Mutating a minibinder against an Arthrobacter STAS/SEC14 domain-containing protein

The target was a STAS/SEC14 domain-containing protein from Arthrobacter, possibly a single domain of it.

Target sequence: MGRVAGAVDAAAADISRSGDGIISVDLPRGAAFTDEVAVSTSSQLQVLSGGRPCRVLMRLKGVASISRMARSMLGRQTNASAIALVGESPVDRVIANFVLGAEPSDCPVRYFDSEPQALEWLERDNAA

Starting binder sequence: MPYTEDDLAEYSDAIAELFIPQDPELSFENGRLRVLTASGEVYDFDTVIRKAQAYAERKERNQ

Computed backbone of the complex, before any changes:
């Protein structure tokens, strides 16, 4: 008796740049935020920003886990001038708190439960 | 009584403060946090919340 096993590929962040110059980072719902995803995300941010400081919106949509390295890389190993973390559940808030509290960041990092508020914050001149 | 996502929300800061120094990996099943520390300790959700409550109470007394 055989069953066709579905291959579960490593999750990859969907990263795009808006007309406003904000770079959005989306993980698939229920994804693991692994070392590989963190390194890939950082590399893509560098490419999309052209090596210049950029404003980042990161959407946390029920991420199932976060690795030690992924947690430490946010806010330190990115070319970001500000990072808004947007979540919709207590799970997302816990993830964000671990990110915010683990290591000092090189830029402002803030958690929101409202994407419009996050975008407003990113558009303000408070990155300095 | 079992703890819920409301408890996770209420104690999210305490959880982070208590466990960040233990360099943990975090995972969730049905919104229930599980903490795996760098030393290999595993804490299920109910234990995480109980420890966070105790930590928050101690911190409040020491302020």

All structures and binding effects described here were predicted by computation, and none is an experimental finding.

The A38V variant was examined, and the prediction was enhanced binding. Binder position 38 lay in a loop, where both alanine and valine only grazed the target's Arg68. The larger side chain may have offered more nonpolar surface to the arginine's stem, but the contacts did not explain the gain. This variant became the current lead.

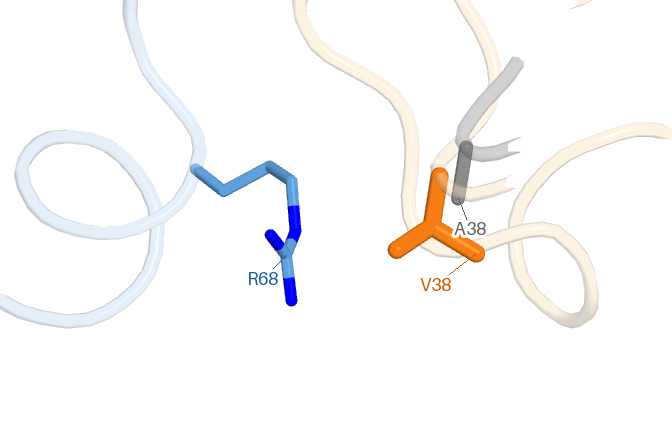
A38V beside the target's Arg68, with the old side chain gray, the new one orange and target residues blue. Only one of the repeated predictions is pictured each time, with dashes for its possible hydrogen bonds; the description keeps to bonds found in a majority of the models.

The complex bearing S27N was predicted to be looser than that of the current lead. Ser27, on the binder's first strand, had rested against the target's Ser65, whereas asparagine only brushed Ala64 and Ser65. A backbone hydrogen bond from binder Ser12 to target Asn97 also disappeared. The larger amide apparently fitted less well, and serine stayed.

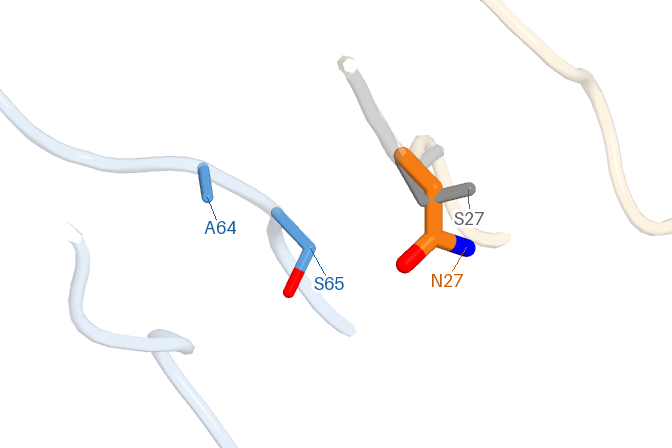
S27N with the target's Ala64 and Ser65.

The D23Q variant was modelled as binding far less strongly than the current lead. In a binder loop, Asp23 had leaned on the target's Arg68 and formed a salt bridge with Arg71. Glutamine kept only the backbone hydrogen bond to Arg68. Removing a negative charge beside these arginines was the likely cost.

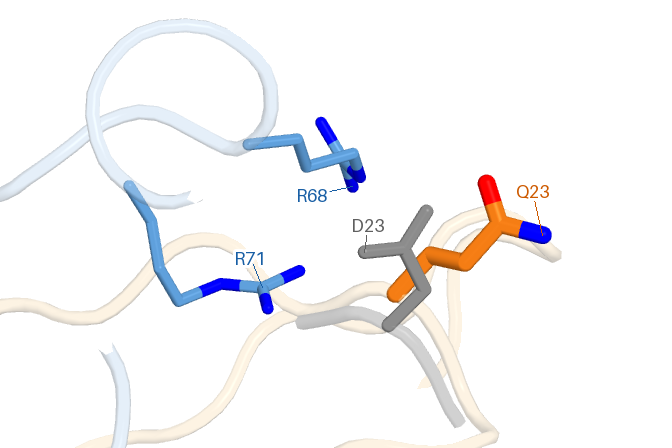
D23Q with the target's Arg68 and Arg71.

In short, the prediction for G31L was much worse. Gly31 sat in the loop after the binder's first strand, just within reach of the target's Val91. With leucine, the complex could not be modelled reliably. Glycine permits backbone angles that are difficult for other residues, so the turn may have depended on it.

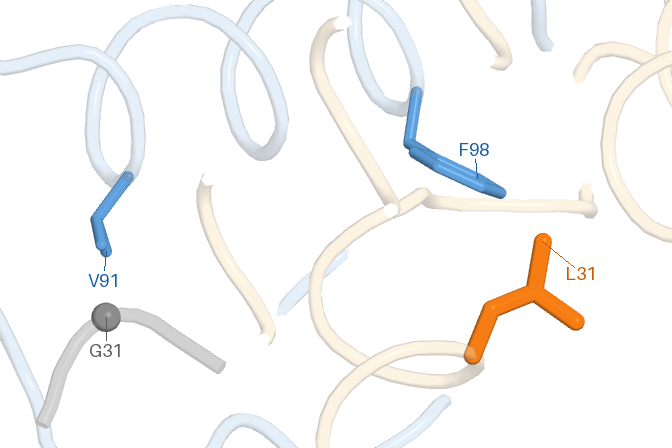
G31L laid onto the earlier design's pose, with the target's Val91 and Phe98.

F28W was examined next, and the prediction was greatly reduced binding. Phe28, on the binder's first strand, had paired its backbone with the target's Ala64 and nestled against Val91 and Ile95. Tryptophan retained these contacts and spread onto Val63, Ala64 and Ser65, but binder Ser12 lost its backbone hydrogen bond to target Asn97. The larger ring may have been an awkward fit despite touching more of the target.

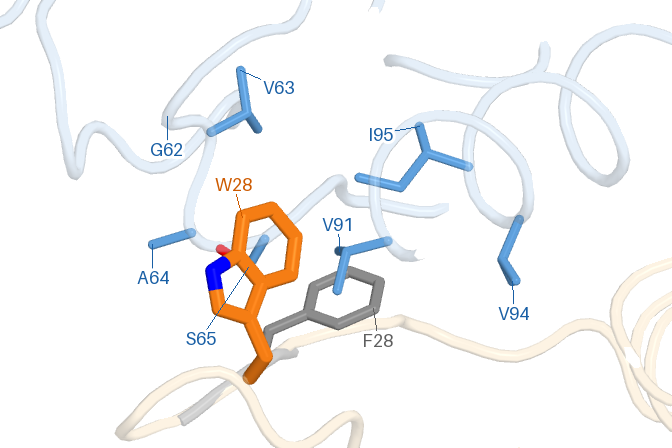
F28W with the target's Gly62 to Ser65, Val91, Val94 and Ile95.

With E5W, the modelled complex was much looser than with the current lead. Glu5, early in the binder's first helix, had lain against the target's Pro90. Tryptophan reached Ser89 as well, while binder Ser27 lost contact with target Ser65. A bulky ring at this end of the helix may have disturbed how the binder sat, though the contacts left the size of the drop unexplained.

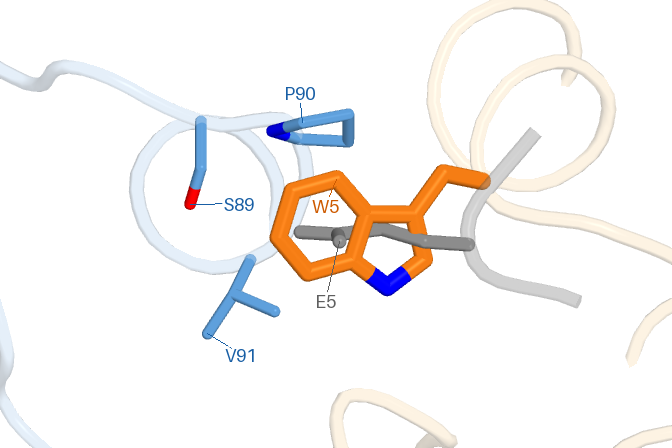
E5W with the target's Ser89, Pro90 and Val91.

When S27H was assessed, the variant was predicted to bind less strongly than the current lead. Histidine met the target's Ser65 just as serine had, so the contacts revealed no cause. Taken with S27N, the result suggested that this strand position preferred a small side chain.

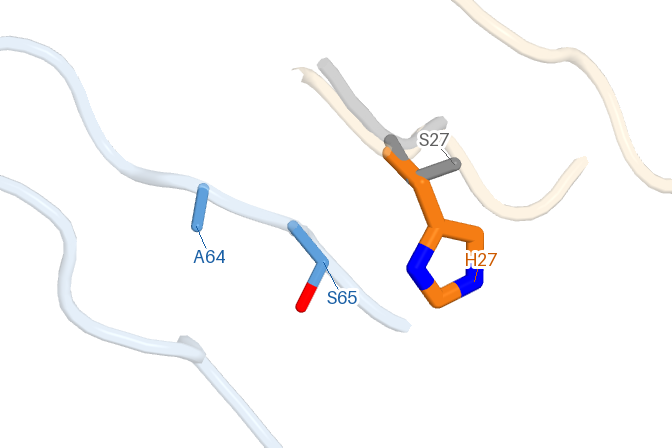
S27H with the target's Ala64 and Ser65.

The computed verdict on D23W was far worse. Tryptophan preserved the backbone hydrogen bond and side-chain contact with the target's Arg68, but gave up the salt bridge to Arg71. Binder Ser12 and Pro24 also lost their backbone hydrogen bonds to target Asn97 and Arg71, respectively, and binder Ser27 left target Ser65. Both replacements for Asp23 had removed its charge and fared badly, pointing to a need for the carboxylate.

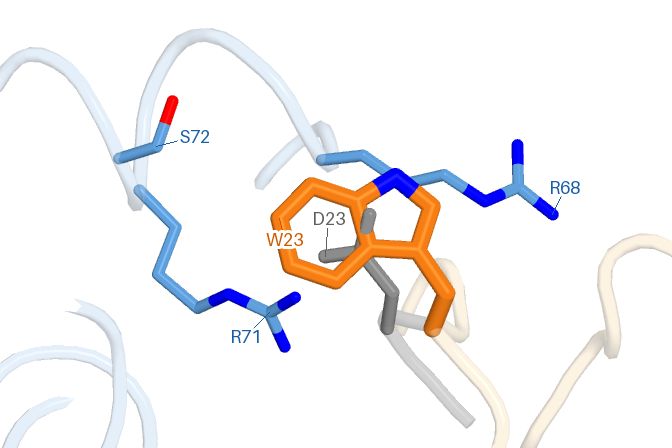
D23W with the target's Arg68, Arg71 and Ser72.

For A9L, the prediction was enhanced binding. Ala9, in the binder's first helix, had touched only the target's Pro90. Leucine kept that contact and extended to Arg93. An arginine has a hydrocarbon stem beneath its charged tip, and leucine probably covered some of this surface. The variant, now carrying A38V+A9L, became the current lead.

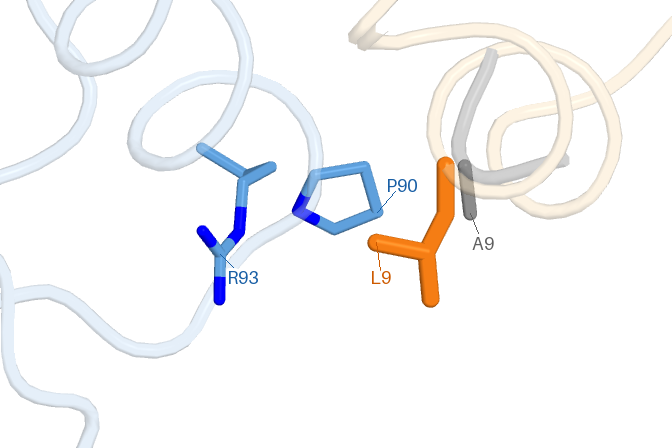
A9L with the target's Pro90 and Arg93.

The complex bearing F28I was expected to be far looser than that of the current lead. Isoleucine maintained the backbone pairing with the target's Ala64 and the contacts with Val91 and Ile95. It added contact with Ala64, and binder Leu33 reached Val91. However, binder Ala16 and Leu26 lost their contacts with target Phe98 and Ile66, respectively. Replacing a flat ring with a branched chain seemed to unsettle the surrounding hydrophobic fit.

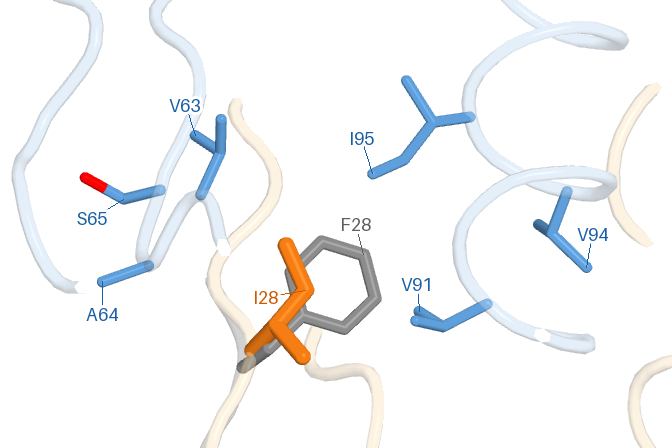
F28I with the target's Val63 to Ser65, Val91, Val94 and Ile95.

The L9V variant was predicted to bind much less strongly than the current lead. Valine still touched the target's Pro90 but fell short of Arg93, as alanine had. This supported the idea that leucine's reach mattered. Valine also branches close to the backbone, which suits a helix poorly and may have added to the penalty. Leucine stayed.

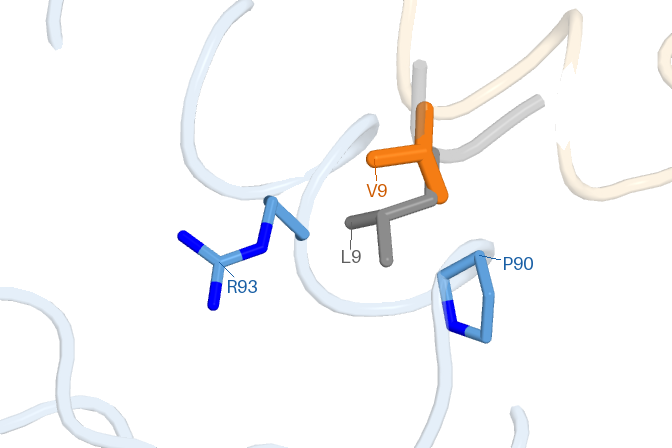
L9V with the target's Pro90 and Arg93.

Put briefly, the prediction for F19H was much worse. Phe19, in the binder's first helix, had sat against the target's Phe98. With histidine there, no dependable binding arrangement emerged. A smaller, more polar ring was probably a poor partner for the target's nonpolar phenylalanine.

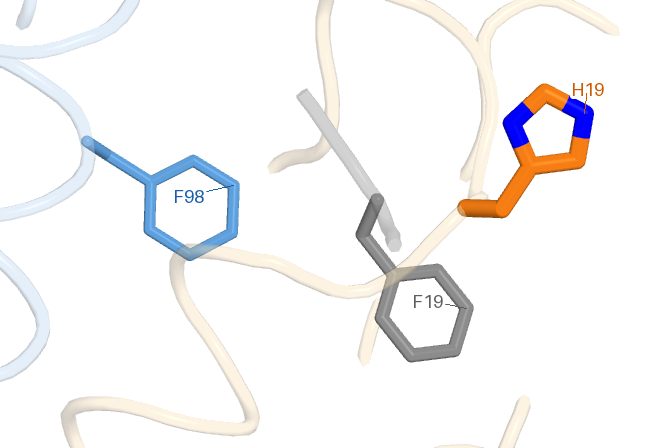
F19H laid onto the earlier design's pose, with the target's Phe98.

S12W was examined, and the prediction was sharply reduced binding. Ser12, in the binder's first helix, had touched the target's Val94 and hydrogen-bonded to Asn97 through both side chain and backbone. Tryptophan lost those bonds and instead pressed against Val94, Asn97 and Phe98. Binder Phe28 gained contact with Val94, but binder Leu8 left Pro90, Ile15 left Phe98, and Asp13 lost its hydrogen bond to Asn97. The ring may have wedged the helix away from the target.

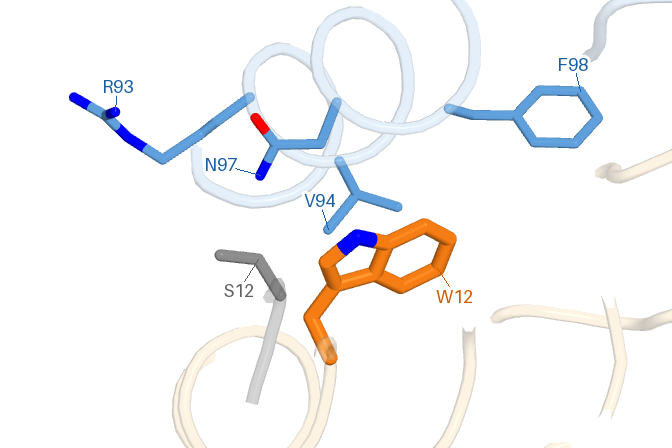
S12W with the target's Arg93, Val94, Asn97 and Phe98.

With F19Y, the predicted complex was much looser than with the current lead. Tyrosine still lay against the target's Phe98, although binder Ser12 lost its backbone hydrogen bond to target Asn97. The mutation added only a hydroxyl group. Since histidine had also fared badly, this helix position appeared to need a wholly nonpolar side chain.

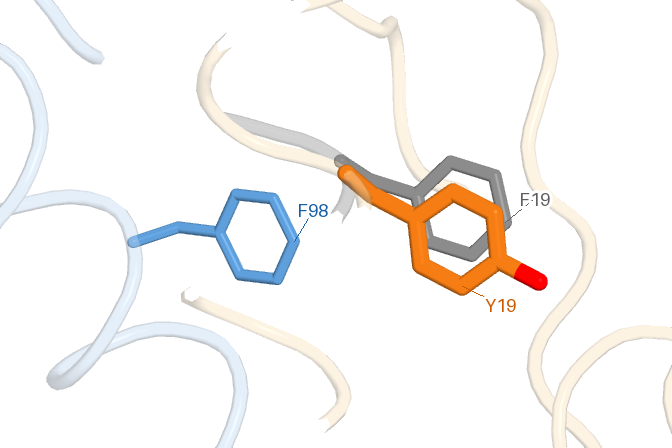
F19Y with the target's Phe98.

On assessment, the E25D variant was predicted to bind more strongly than the current lead. In that lead, Glu25 on the binder's first strand only skimmed the target's Ile66, Ser67 and Arg68. Aspartate settled against Ser67, hydrogen-bonded to the backbone of Arg68 and formed a salt bridge with its side chain, while binder Asp23 gave up its own bridge to that arginine. The shorter side chain probably placed the same charge more precisely. A38V+A9L+E25D became the current lead.

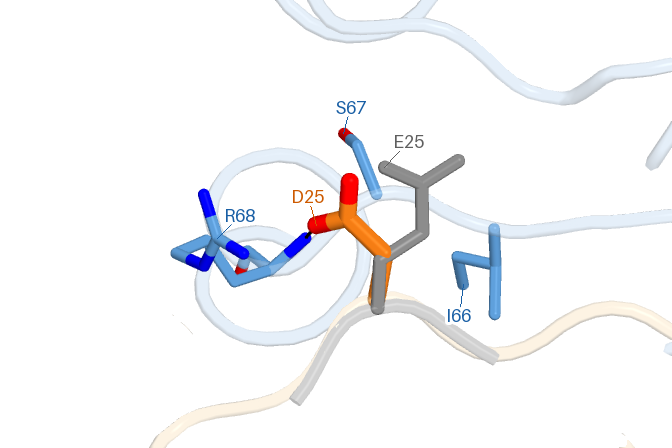
E25D with the target's Ile66, Ser67 and Arg68.

F28W was tried again on this new background, and the computed verdict was worse. Tryptophan kept the backbone pairing with the target's Ala64 and the contacts with Val91 and Ile95, adding Ser65, Ile66 and Val94. The predicted penalty was milder than before, and the contacts did not account for it. With both tryptophan and isoleucine falling behind, phenylalanine's shape seemed the best match.

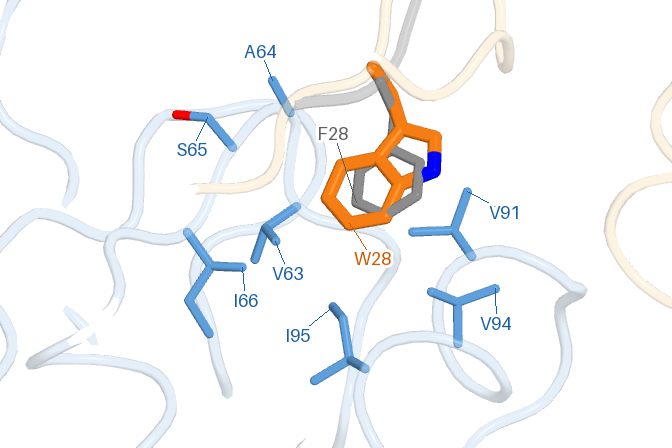
F28W with the target's Val63 to Ile66, Val91, Val94 and Ile95.

For A16S, the prediction was reduced binding. Ala16, in the binder's first helix, had fitted against the target's Asn97 and Phe98, whereas serine retained only Phe98. Binder Ser12 and Asp13 also lost their hydrogen bonds to Asn97. Even a small hydroxyl group may have been enough to disturb this close approach between helices, so alanine stayed.

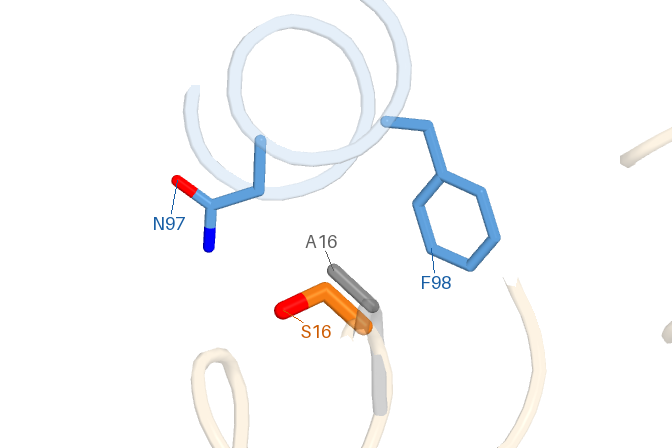
A16S with the target's Asn97 and Phe98.

The complex bearing I15N was expected to be far looser than that of the current lead. Ile15, in the binder's first helix, had rested on the target's Phe98, and the asparagine variant could not be placed on the target with any certainty. As at position 19, introducing polarity beside this aromatic ring was the probable cause.

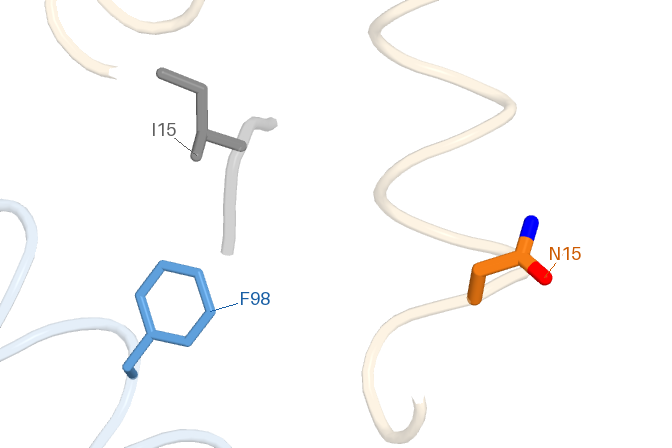
I15N laid onto the earlier design's pose, with the target's Phe98.

The best design overall was A38V+A9L+E25D. It was predicted to bind far better than the starting binder, with a confidently modelled interface in which binder Val38 now rested against target Arg68.

Final binder sequence: MPYTEDDLLEYSDAIAELFIPQDPDLSFENGRLRVLTVSGEVYDFDTVIRKAQAYAERKERNQ

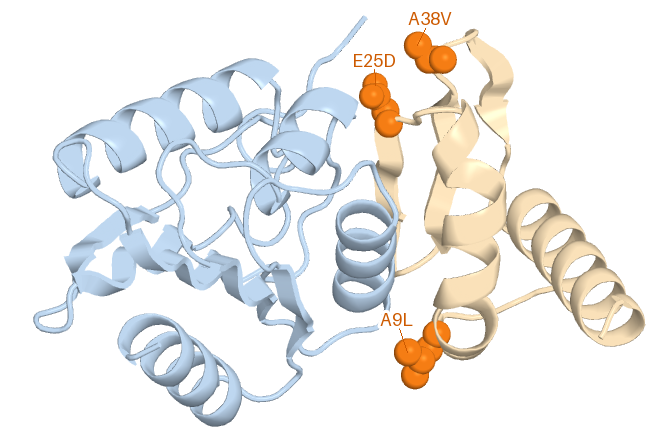
The whole final complex, with the target pale blue, the binder pale orange and the side chains that differ from the start as orange spheres.

The predictions favored a nonpolar surface around the target's Phe98, supplied by binder Ile15, Ala16, Phe19, Ile20, Pro24 and Leu26. Polar replacements at 15, 16 and 19 all lowered predicted binding. Along the same target helix, they favored a small serine at binder position 12, which joined Asp13 in hydrogen bonding to Asn97, and a leucine at 9, long enough to span Pro90 and Arg93.

At the target's loop, the favored designs paired the backbones of binder Leu26 and Phe28 with Ile66 and Ala64, with a small serine at 27 and the Phe28 ring against target Val91 and Ile95. Near the target's Arg68 and Arg71, the predictions favored aspartates at binder positions 23 and 25, with valine at 38 alongside. They argued against removing the charge at 23, replacing Gly31 with a bulky residue, or introducing tryptophan at 5, 12, 23 or 28. Matching each side chain's length, shape and charge to its site appeared to matter more than simply touching more of the target.